# Reading a minibinder interface on a DegV family protein

An arginine stands out in this binding site: it offers both a hydrocarbon stem to pack against and a charged tip to pair with. It belongs to the target, a DegV family protein from Saccharomonospora, which here faces a 64-residue minibinder with two helices at the interface. All structures and changes in binding described here are computed, not measured.

Target sequence: MPVAVITDSTACLPQQLTAQWGISVVQVQIETADRVDDESRYDRDDLIGRIRSGEHVRTRPPDPGAFFWTFQDAVSAGADAIVSLHISRTMSATAEAARQAAEQVNVPVHVVDSATTSMSLGFAALSAARAAAAGGSARRVLD

Starting binder: RNFTDKEIRKFERDFKKYGKKLKKKEGKTDSPEEKERLTLLFQLLFKTYMETGNPKDIEEFLNQ

The arginine is target Arg44, which initially touches binder Leu44 and Lys47 and forms a salt bridge with binder Glu51. Substitutions always refer to the binder. Each variant is built from and compared with the reference, the best design so far, beginning with the starting binder.

## Variant 1

Problem: What do Arg1His, Leu44Phe and Thr48Asn do together?

Solution: The variant comes out ahead in the prediction and becomes the reference. In the second helix, Phe44 keeps leucine's packing against target Arg44, Leu47 and Ile48 and also reaches Ile51. Asn48 hydrogen-bonds to target Arg44 and Asp45, where threonine only grazed the surface. Position 1 brushes target Gln16 either way. Fuller hydrophobic coverage and new polar bonds plausibly outweigh binder Lys47 now lying near the like charge of target Arg44, but no single substitution can take the credit.

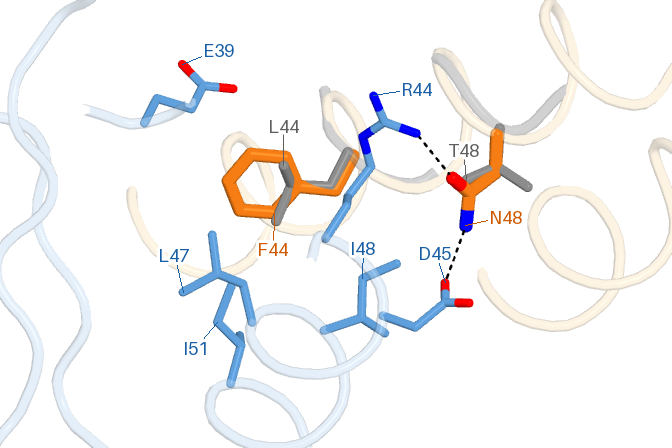
Leu44Phe and Thr48Asn near target Arg44, Asp45, Leu47, Ile48 and Ile51, with old side chains gray, new ones orange and target residues blue. Here and below, any dashes link polar atoms that lie close in one sampled model; a bond that most other predictions lack is treated as absent in the text.

## Variant 2

Problem: How does Gln43Arg, in the second helix, affect binding?

Solution: It is predicted to be beneficial and is carried forward. Glutamine packed on target Cys12 and hydrogen-bonded to Ser118. Arginine keeps the Cys12 contact, adds Thr10, hydrogen-bonds to the Ser9 backbone and forms a salt bridge with Glu39, which binder Lys47 gives up. A long, positive side chain seems suited to reaching both a backbone acceptor and a carboxylate.

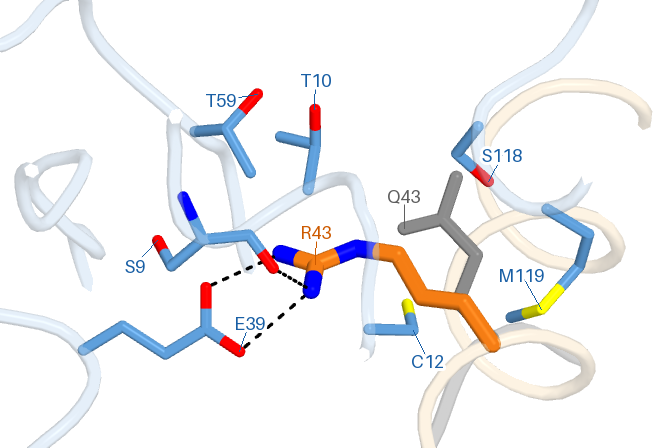
Gln43Arg with target Ser9, Thr10, Cys12, Glu39 and Ser118.

## Variant 3

Problem: What follows from combining Arg37Trp and Phe42Glu?

Solution: Predicted binding is greatly reduced, and the reference stays. Trp37 still packs on target Ile51 but lacks arginine's hydrogen bond to its backbone, and binder Leu40 loses Ile51. Position 42 trades a faint contact with target Met119 for one with Ser118. Binder Glu33 gains contact with target His56. A charge replacing a hydrophobic ring may be costly, as may the bulky tryptophan; their effects are not separated.

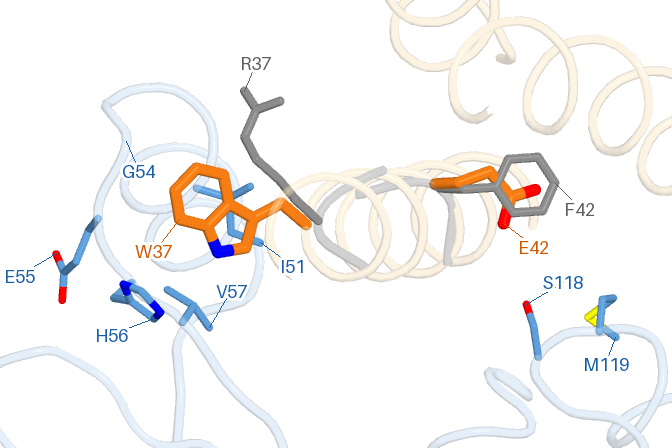
Arg37Trp and Phe42Glu with target Ile51, His56, Ser118 and Met119.

## Variant 4

Problem: How does the binder fare with Phe3Tyr and Phe15Met?

Solution: It is predicted to bind more tightly, and both substitutions enter the reference. In the N-terminal loop, Tyr3 packs on target Pro14, Gln16 and Leu17 and keeps a backbone hydrogen bond to Gln20, just as phenylalanine did. In the first helix, Met15 likewise preserves packing on target Met119 and Phe123. These unchanged contacts do not explain the gain or show which substitution supplies it.

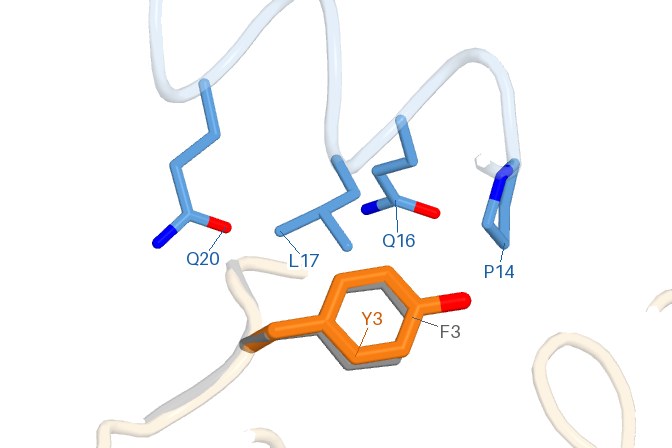
Phe3Tyr with target Pro14, Gln16, Leu17 and Gln20.

## Variant 5

Problem: Does shortening an acidic side chain through Glu51Asp matter?

Solution: Predicted binding is essentially unchanged, so the reference is kept. Aspartate retains the salt bridge with target Arg44 but no longer packs on Pro14. Meanwhile, binder Phe11 picks up target Leu13 and Pro14, and binder Ile8 picks up Trp21. Either acid appears able to serve the arginine.

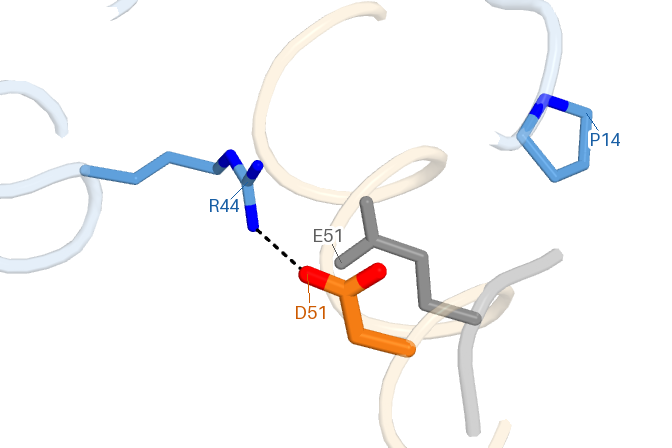
Glu51Asp with target Pro14 and Arg44.

## Variant 6

Problem: What is the effect of Phe44Gly?

Solution: It is expected to reduce affinity and is dropped. The ring covered target Arg44, Leu47, Ile48 and Ile51, whereas glycine only skims Arg44 and Ile48. Binder Arg43 also loses its bond to the target Ser9 backbone, and binder Asp5 its salt bridge with Arg130. Despite added packing by the first helix, the exposed hydrophobic patch and glycine's poor helix propensity probably dominate.

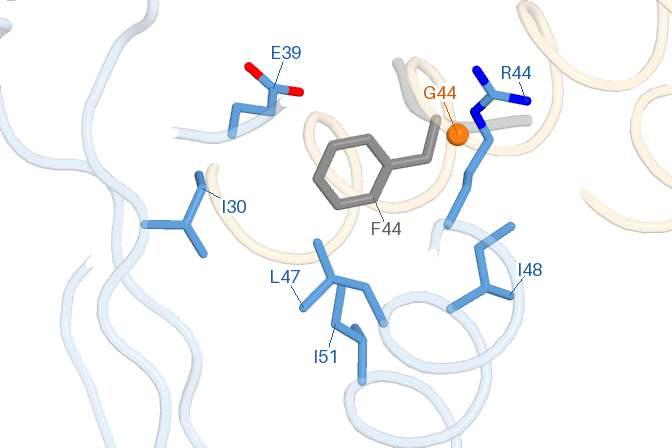
Phe44Gly with target Arg44, Leu47, Ile48 and Ile51.

## Variant 7

Problem: Where do Leu22Met and Arg43Phe leave the design?

Solution: It comes out behind in the prediction, and neither is kept. Phe43 rests against target Thr10, Cys12 and Glu39 but cannot supply arginine's salt bridge or its hydrogen bond to Ser9. Binder Lys47 takes back Glu39. In the first helix, Met22 loses leucine's contact with target Met119. The missing polar bonds are a likely cause, though both positions change.

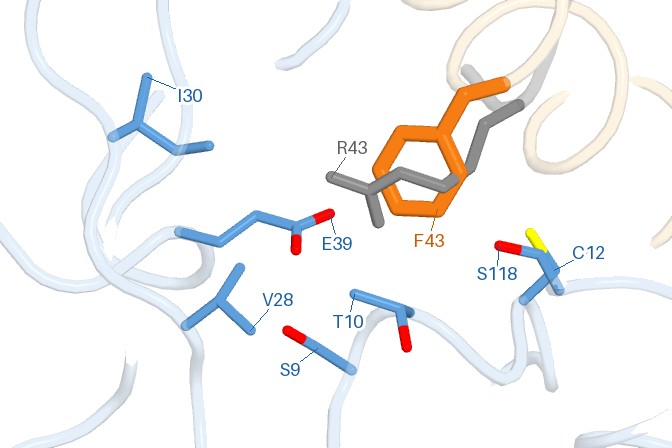
Arg43Phe with target Ser9, Thr10, Cys12 and Glu39.

## Variant 8

Problem: What happens with Leu22Val and Glu33Ser?

Solution: The pair is predicted to be neutral, leaving the reference in place. The shorter Val22 no longer reaches target Met119, and Ser33, in the second helix, lacks glutamate's hydrogen bond to target His56. Neither keeps a stable contact, suggesting that these peripheral interactions contribute little.

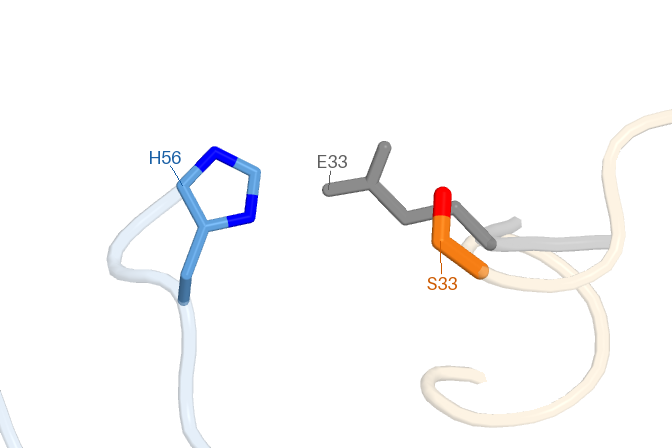
Glu33Ser with target His56.

## Variant 9

Problem: How do His1Arg, Asn2Asp and Leu22Met compare with the reference?

Solution: They finish about level in the prediction and are not adopted. Position 1 keeps a hydrogen bond to target Gln16 through its backbone, which any side chain could in principle allow. Asp2 packs on target Gln20 as asparagine did. Met22 again leaves target Met119, which points to Arg43Phe as the likelier liability in variant 7.

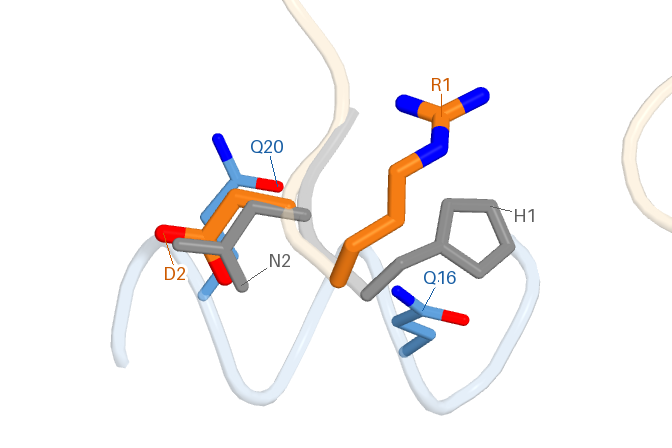
Asn2Asp and His1Arg with target Gln16 and Gln20.

## Variant 10

Problem: What results from Arg37Pro, Arg43Glu and Leu45Ala, all in the second helix?

Solution: The variant is predicted to bind far more weakly and is discarded. Glu43 touches target Cys12 and hydrogen-bonds to Ser118, but loses Ser9, Thr10 and Glu39, whose negative charge it now shares. Packing fades between Pro37 and target Ile51, and between Ala45 and target Ile48. Proline may also distort the helix. New salt bridges from binder Glu34 to target Arg58 and binder Lys47 to target Glu39 apparently cannot offset the combined losses.

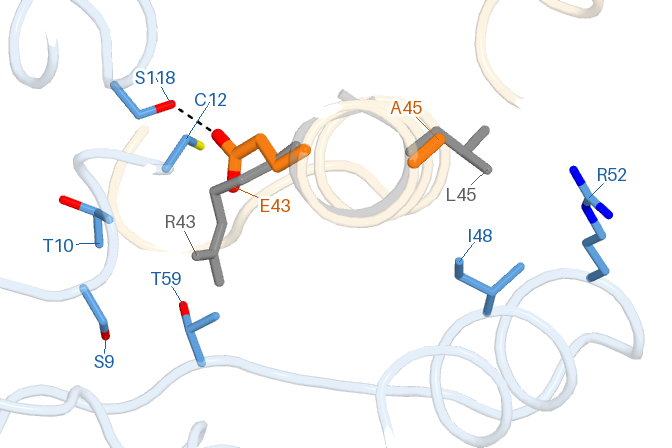
Arg43Glu and Leu45Ala with target Ser9, Thr10, Cys12, Ile48 and Ser118.

## Variant 11

Problem: What does removing a positive charge through Lys47Met do?

Solution: Predicted binding stays about the same, and the reference stands. Methionine packs on target Cys12 and Arg44 as lysine did, without placing a like charge beside the arginine. Binder Tyr3 loses target Pro14. The repulsion may be mild, or its relief may be cancelled by that lost packing.

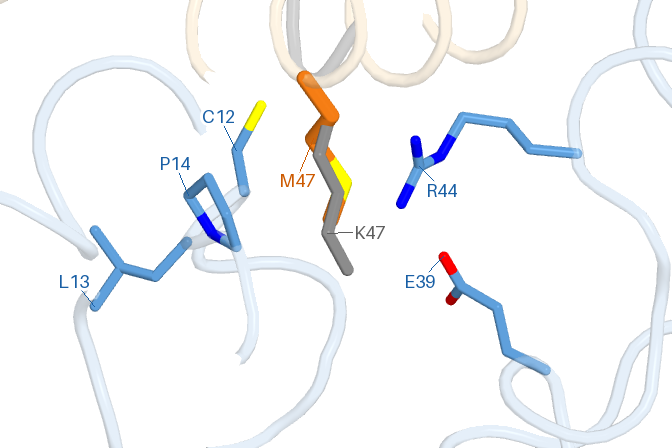
Lys47Met with target Cys12, Pro14 and Arg44.

## Variant 12

Problem: Does the larger side chain of Leu22Phe make a difference?

Solution: It is predicted to be neutral and is not retained. The ring only grazes target Met119, on which leucine packed, while binder Glu36 gains contacts with target Arg58 and the Thr59 backbone. Together with the valine and methionine variants, this suggests that position 22 is permissive.

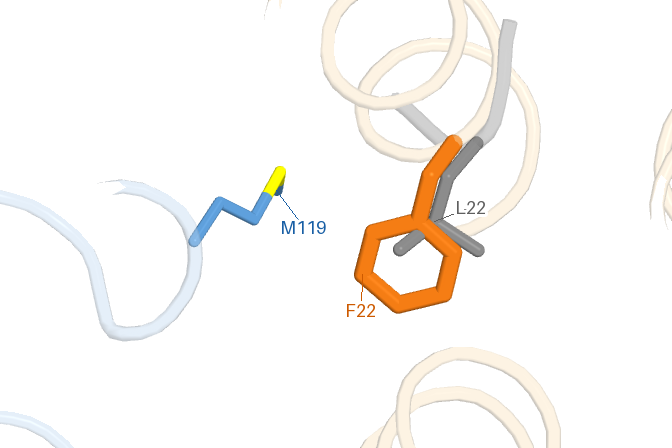
Leu22Phe with target Met119.

## Variant 13

Problem: What is the combined effect of His1Asn, Leu40Phe and Glu51Met?

Solution: The set is expected to reduce affinity sharply and is rejected. Asn1 keeps the backbone bond to target Gln16, and Phe40 extends leucine's packing on target Ile51 and Val57 to Arg58 and Thr59. However, Met51 touches target Pro14 and Arg44 without a salt bridge, and binder Asn48 loses its hydrogen bond to target Asp45. Disruption of this polar cluster could explain the drop, although crowding by Phe40 is also possible.

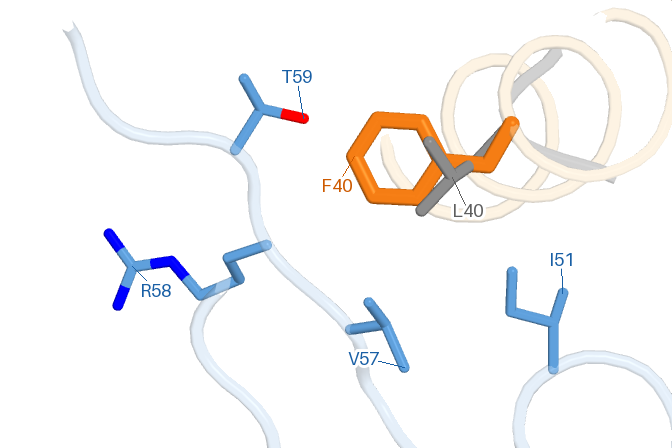
Leu40Phe with target Ile51, Val57, Arg58 and Thr59.

## Variant 14

Problem: How does Arg37His fare on its own?

Solution: The prediction shows no real change, so the reference remains. Histidine keeps arginine's packing on target Ile51, adds His56 and hydrogen-bonds to the Val57 backbone. Binder Glu36 also bonds to the target Thr59 backbone. Polar bonds at an interface edge compete with water, which may explain why they add so little.

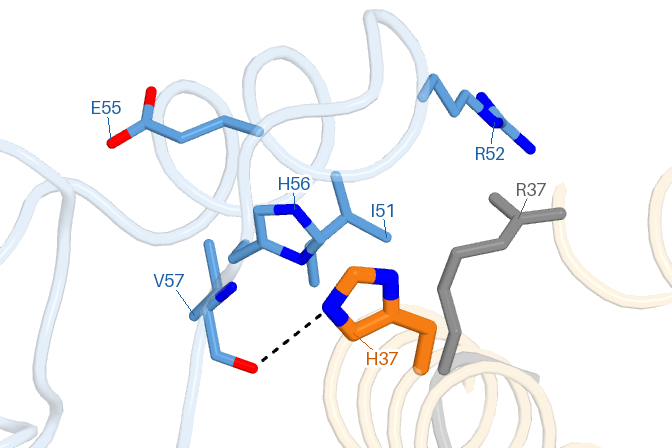
Arg37His with target Ile51, His56 and Val57.

## Variant 15

Problem: What happens when Arg37Trp is paired with Glu51Asp?

Solution: The pair is predicted to be deleterious and is set aside. Trp37 packs on target Ile51 and hydrogen-bonds to its backbone, but binder Leu41 loses that residue. Asp51 keeps the target Arg44 salt bridge and gives up Pro14. Since Glu51Asp alone was neutral in the prediction, suspicion falls on tryptophan. Here and in variant 3, a neighbouring binder leucine loses target Ile51, suggesting that the large ring interferes with packing.

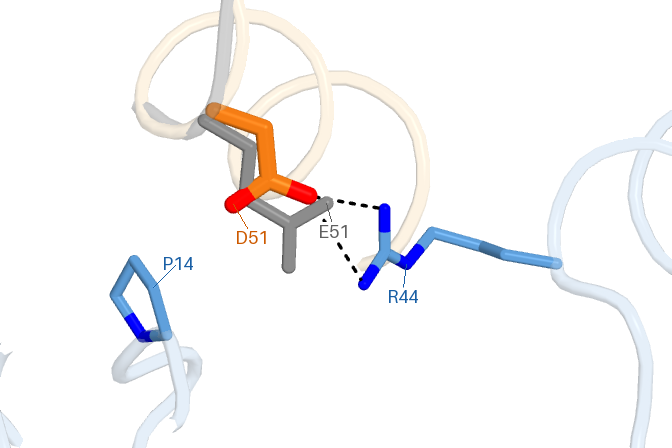
Glu51Asp with target Pro14 and Arg44.

## Variant 16

Problem: How do Lys23Leu and Asn48Tyr affect the interface?

Solution: Predicted binding is reduced, and the reference holds. At the first helix, Leu23 packs on target Met119, where lysine only brushed Thr117. Tyr48 leans on target Arg44 but lacks asparagine's hydrogen bonds to Arg44 and Asp45, and binder Lys47 loses contact with the arginine. A compact polar side chain probably suits position 48 better, though the substitution is not isolated.

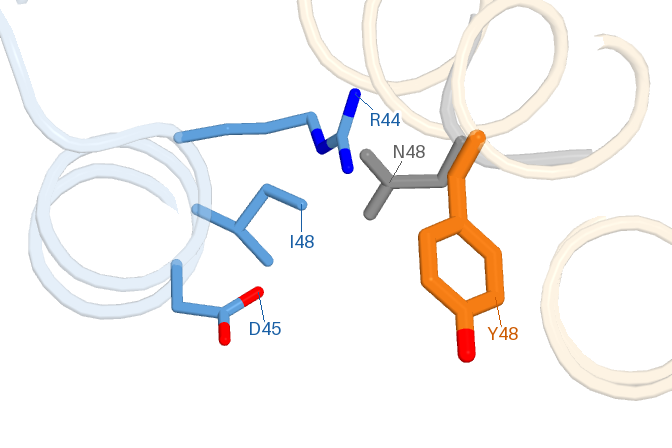
Asn48Tyr with target Arg44, Asp45 and Ile48.

## Variant 17

Problem: What comes of Ile8Glu, Leu40Ile and Leu41Trp?

Solution: The variant comes out far behind in the prediction and is dropped. In the first helix, Glu8 keeps isoleucine's contact with target Leu17, hydrogen-bonds to Gln20 and Trp21, and pairs with Arg130, which binder Asp5 loses. Ile40 trades target Ile51 for Arg58, Trp41 loses target Ile48, and binder Arg43 loses its bond to target Ser9. Disturbed hydrophobic packing and a partly buried charge may outweigh the new bonds, but blame cannot be assigned individually.

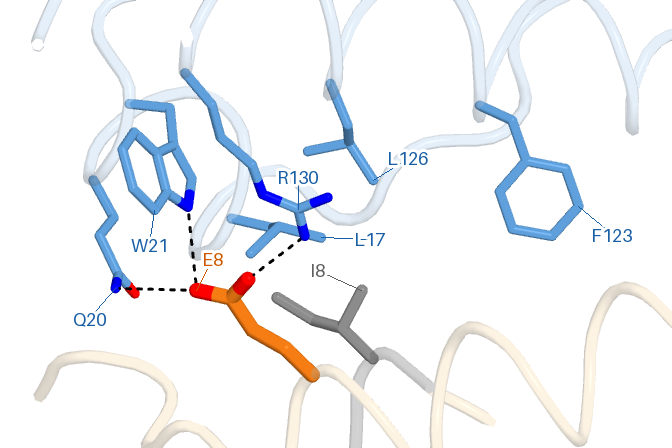
Ile8Glu with target Leu17, Gln20, Trp21 and Arg130.

## Variant 18

Problem: What do Asn2Pro, Arg37Asp and Lys47Phe do together?

Solution: Predicted binding is about unchanged, and none is adopted. Pro2 still packs on target Gln20. Asp37 keeps target Ile51 and forms a salt bridge with Arg58, as does binder Glu36. Phe47 drops lysine's charge and extends its packing from target Cys12 and Arg44 to Leu13 and Pro14. The contacts do not explain why these additions bring no net gain.

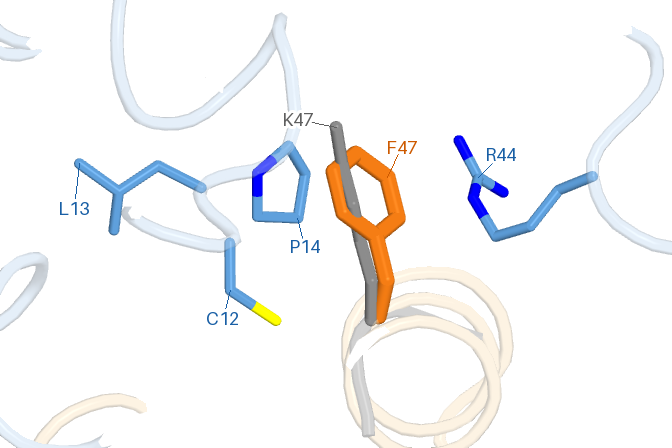
Lys47Phe with target Cys12, Leu13, Pro14 and Arg44.

## The resulting design

The best design is variant 4, carrying Arg1His, Phe3Tyr, Phe15Met, Gln43Arg, Leu44Phe and Thr48Asn. It comes out far ahead of the starting binder in the prediction, with a confidently modelled interface.

Final binder: HNYTDKEIRKFERDMKKYGKKLKKKEGKTDSPEEKERLTLLFRFLFKNYMETGNPKDIEEFLNQ

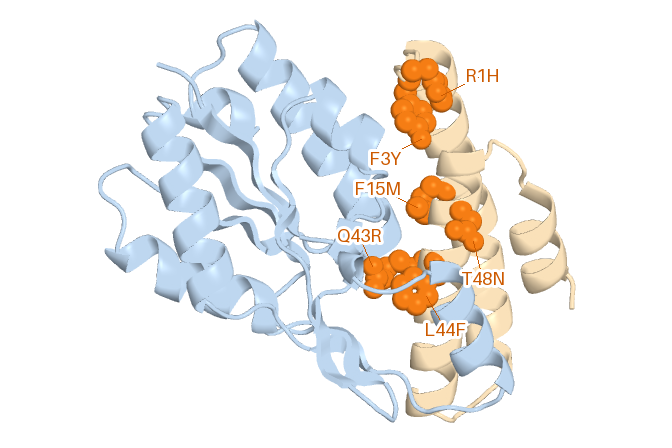
The whole final complex, with the target pale blue, the binder pale orange and side chains that differ from the start as orange spheres.

## What this target wants

The predictions favor a second helix that combines hydrophobic packing with well-placed polar groups. Binder position 44 needs a substantial hydrophobic side chain, such as phenylalanine, over target Leu47, Ile48 and Ile51, flanked by leucines at 40, 41 and 45. Arginine at 43, reaching target Glu39 and the Ser9 backbone, is the only substitution shown to improve predicted binding by itself. Around target Arg44 and Asp45, the favored arrangement is asparagine at 48 and either acid at 51, although the evidence for needing them comes from combined substitutions.

On the other side, the favored design lays Tyr3 and Ile8 against target Leu17, and Met15 against target Met119 and Phe123. Binder positions 1, 2, 22, 33 and 47 appear tolerant, and position 37 accepts several polar residues.

The predictions argue against glycine at 44 and, less directly, against replacing Arg43, removing the acid at 51, putting tryptophan or proline at 37, enlarging 40, 41 or 48, and placing charges at 8 or 42. They favor preserving the central packing and its polar partners over adding contacts at the edge.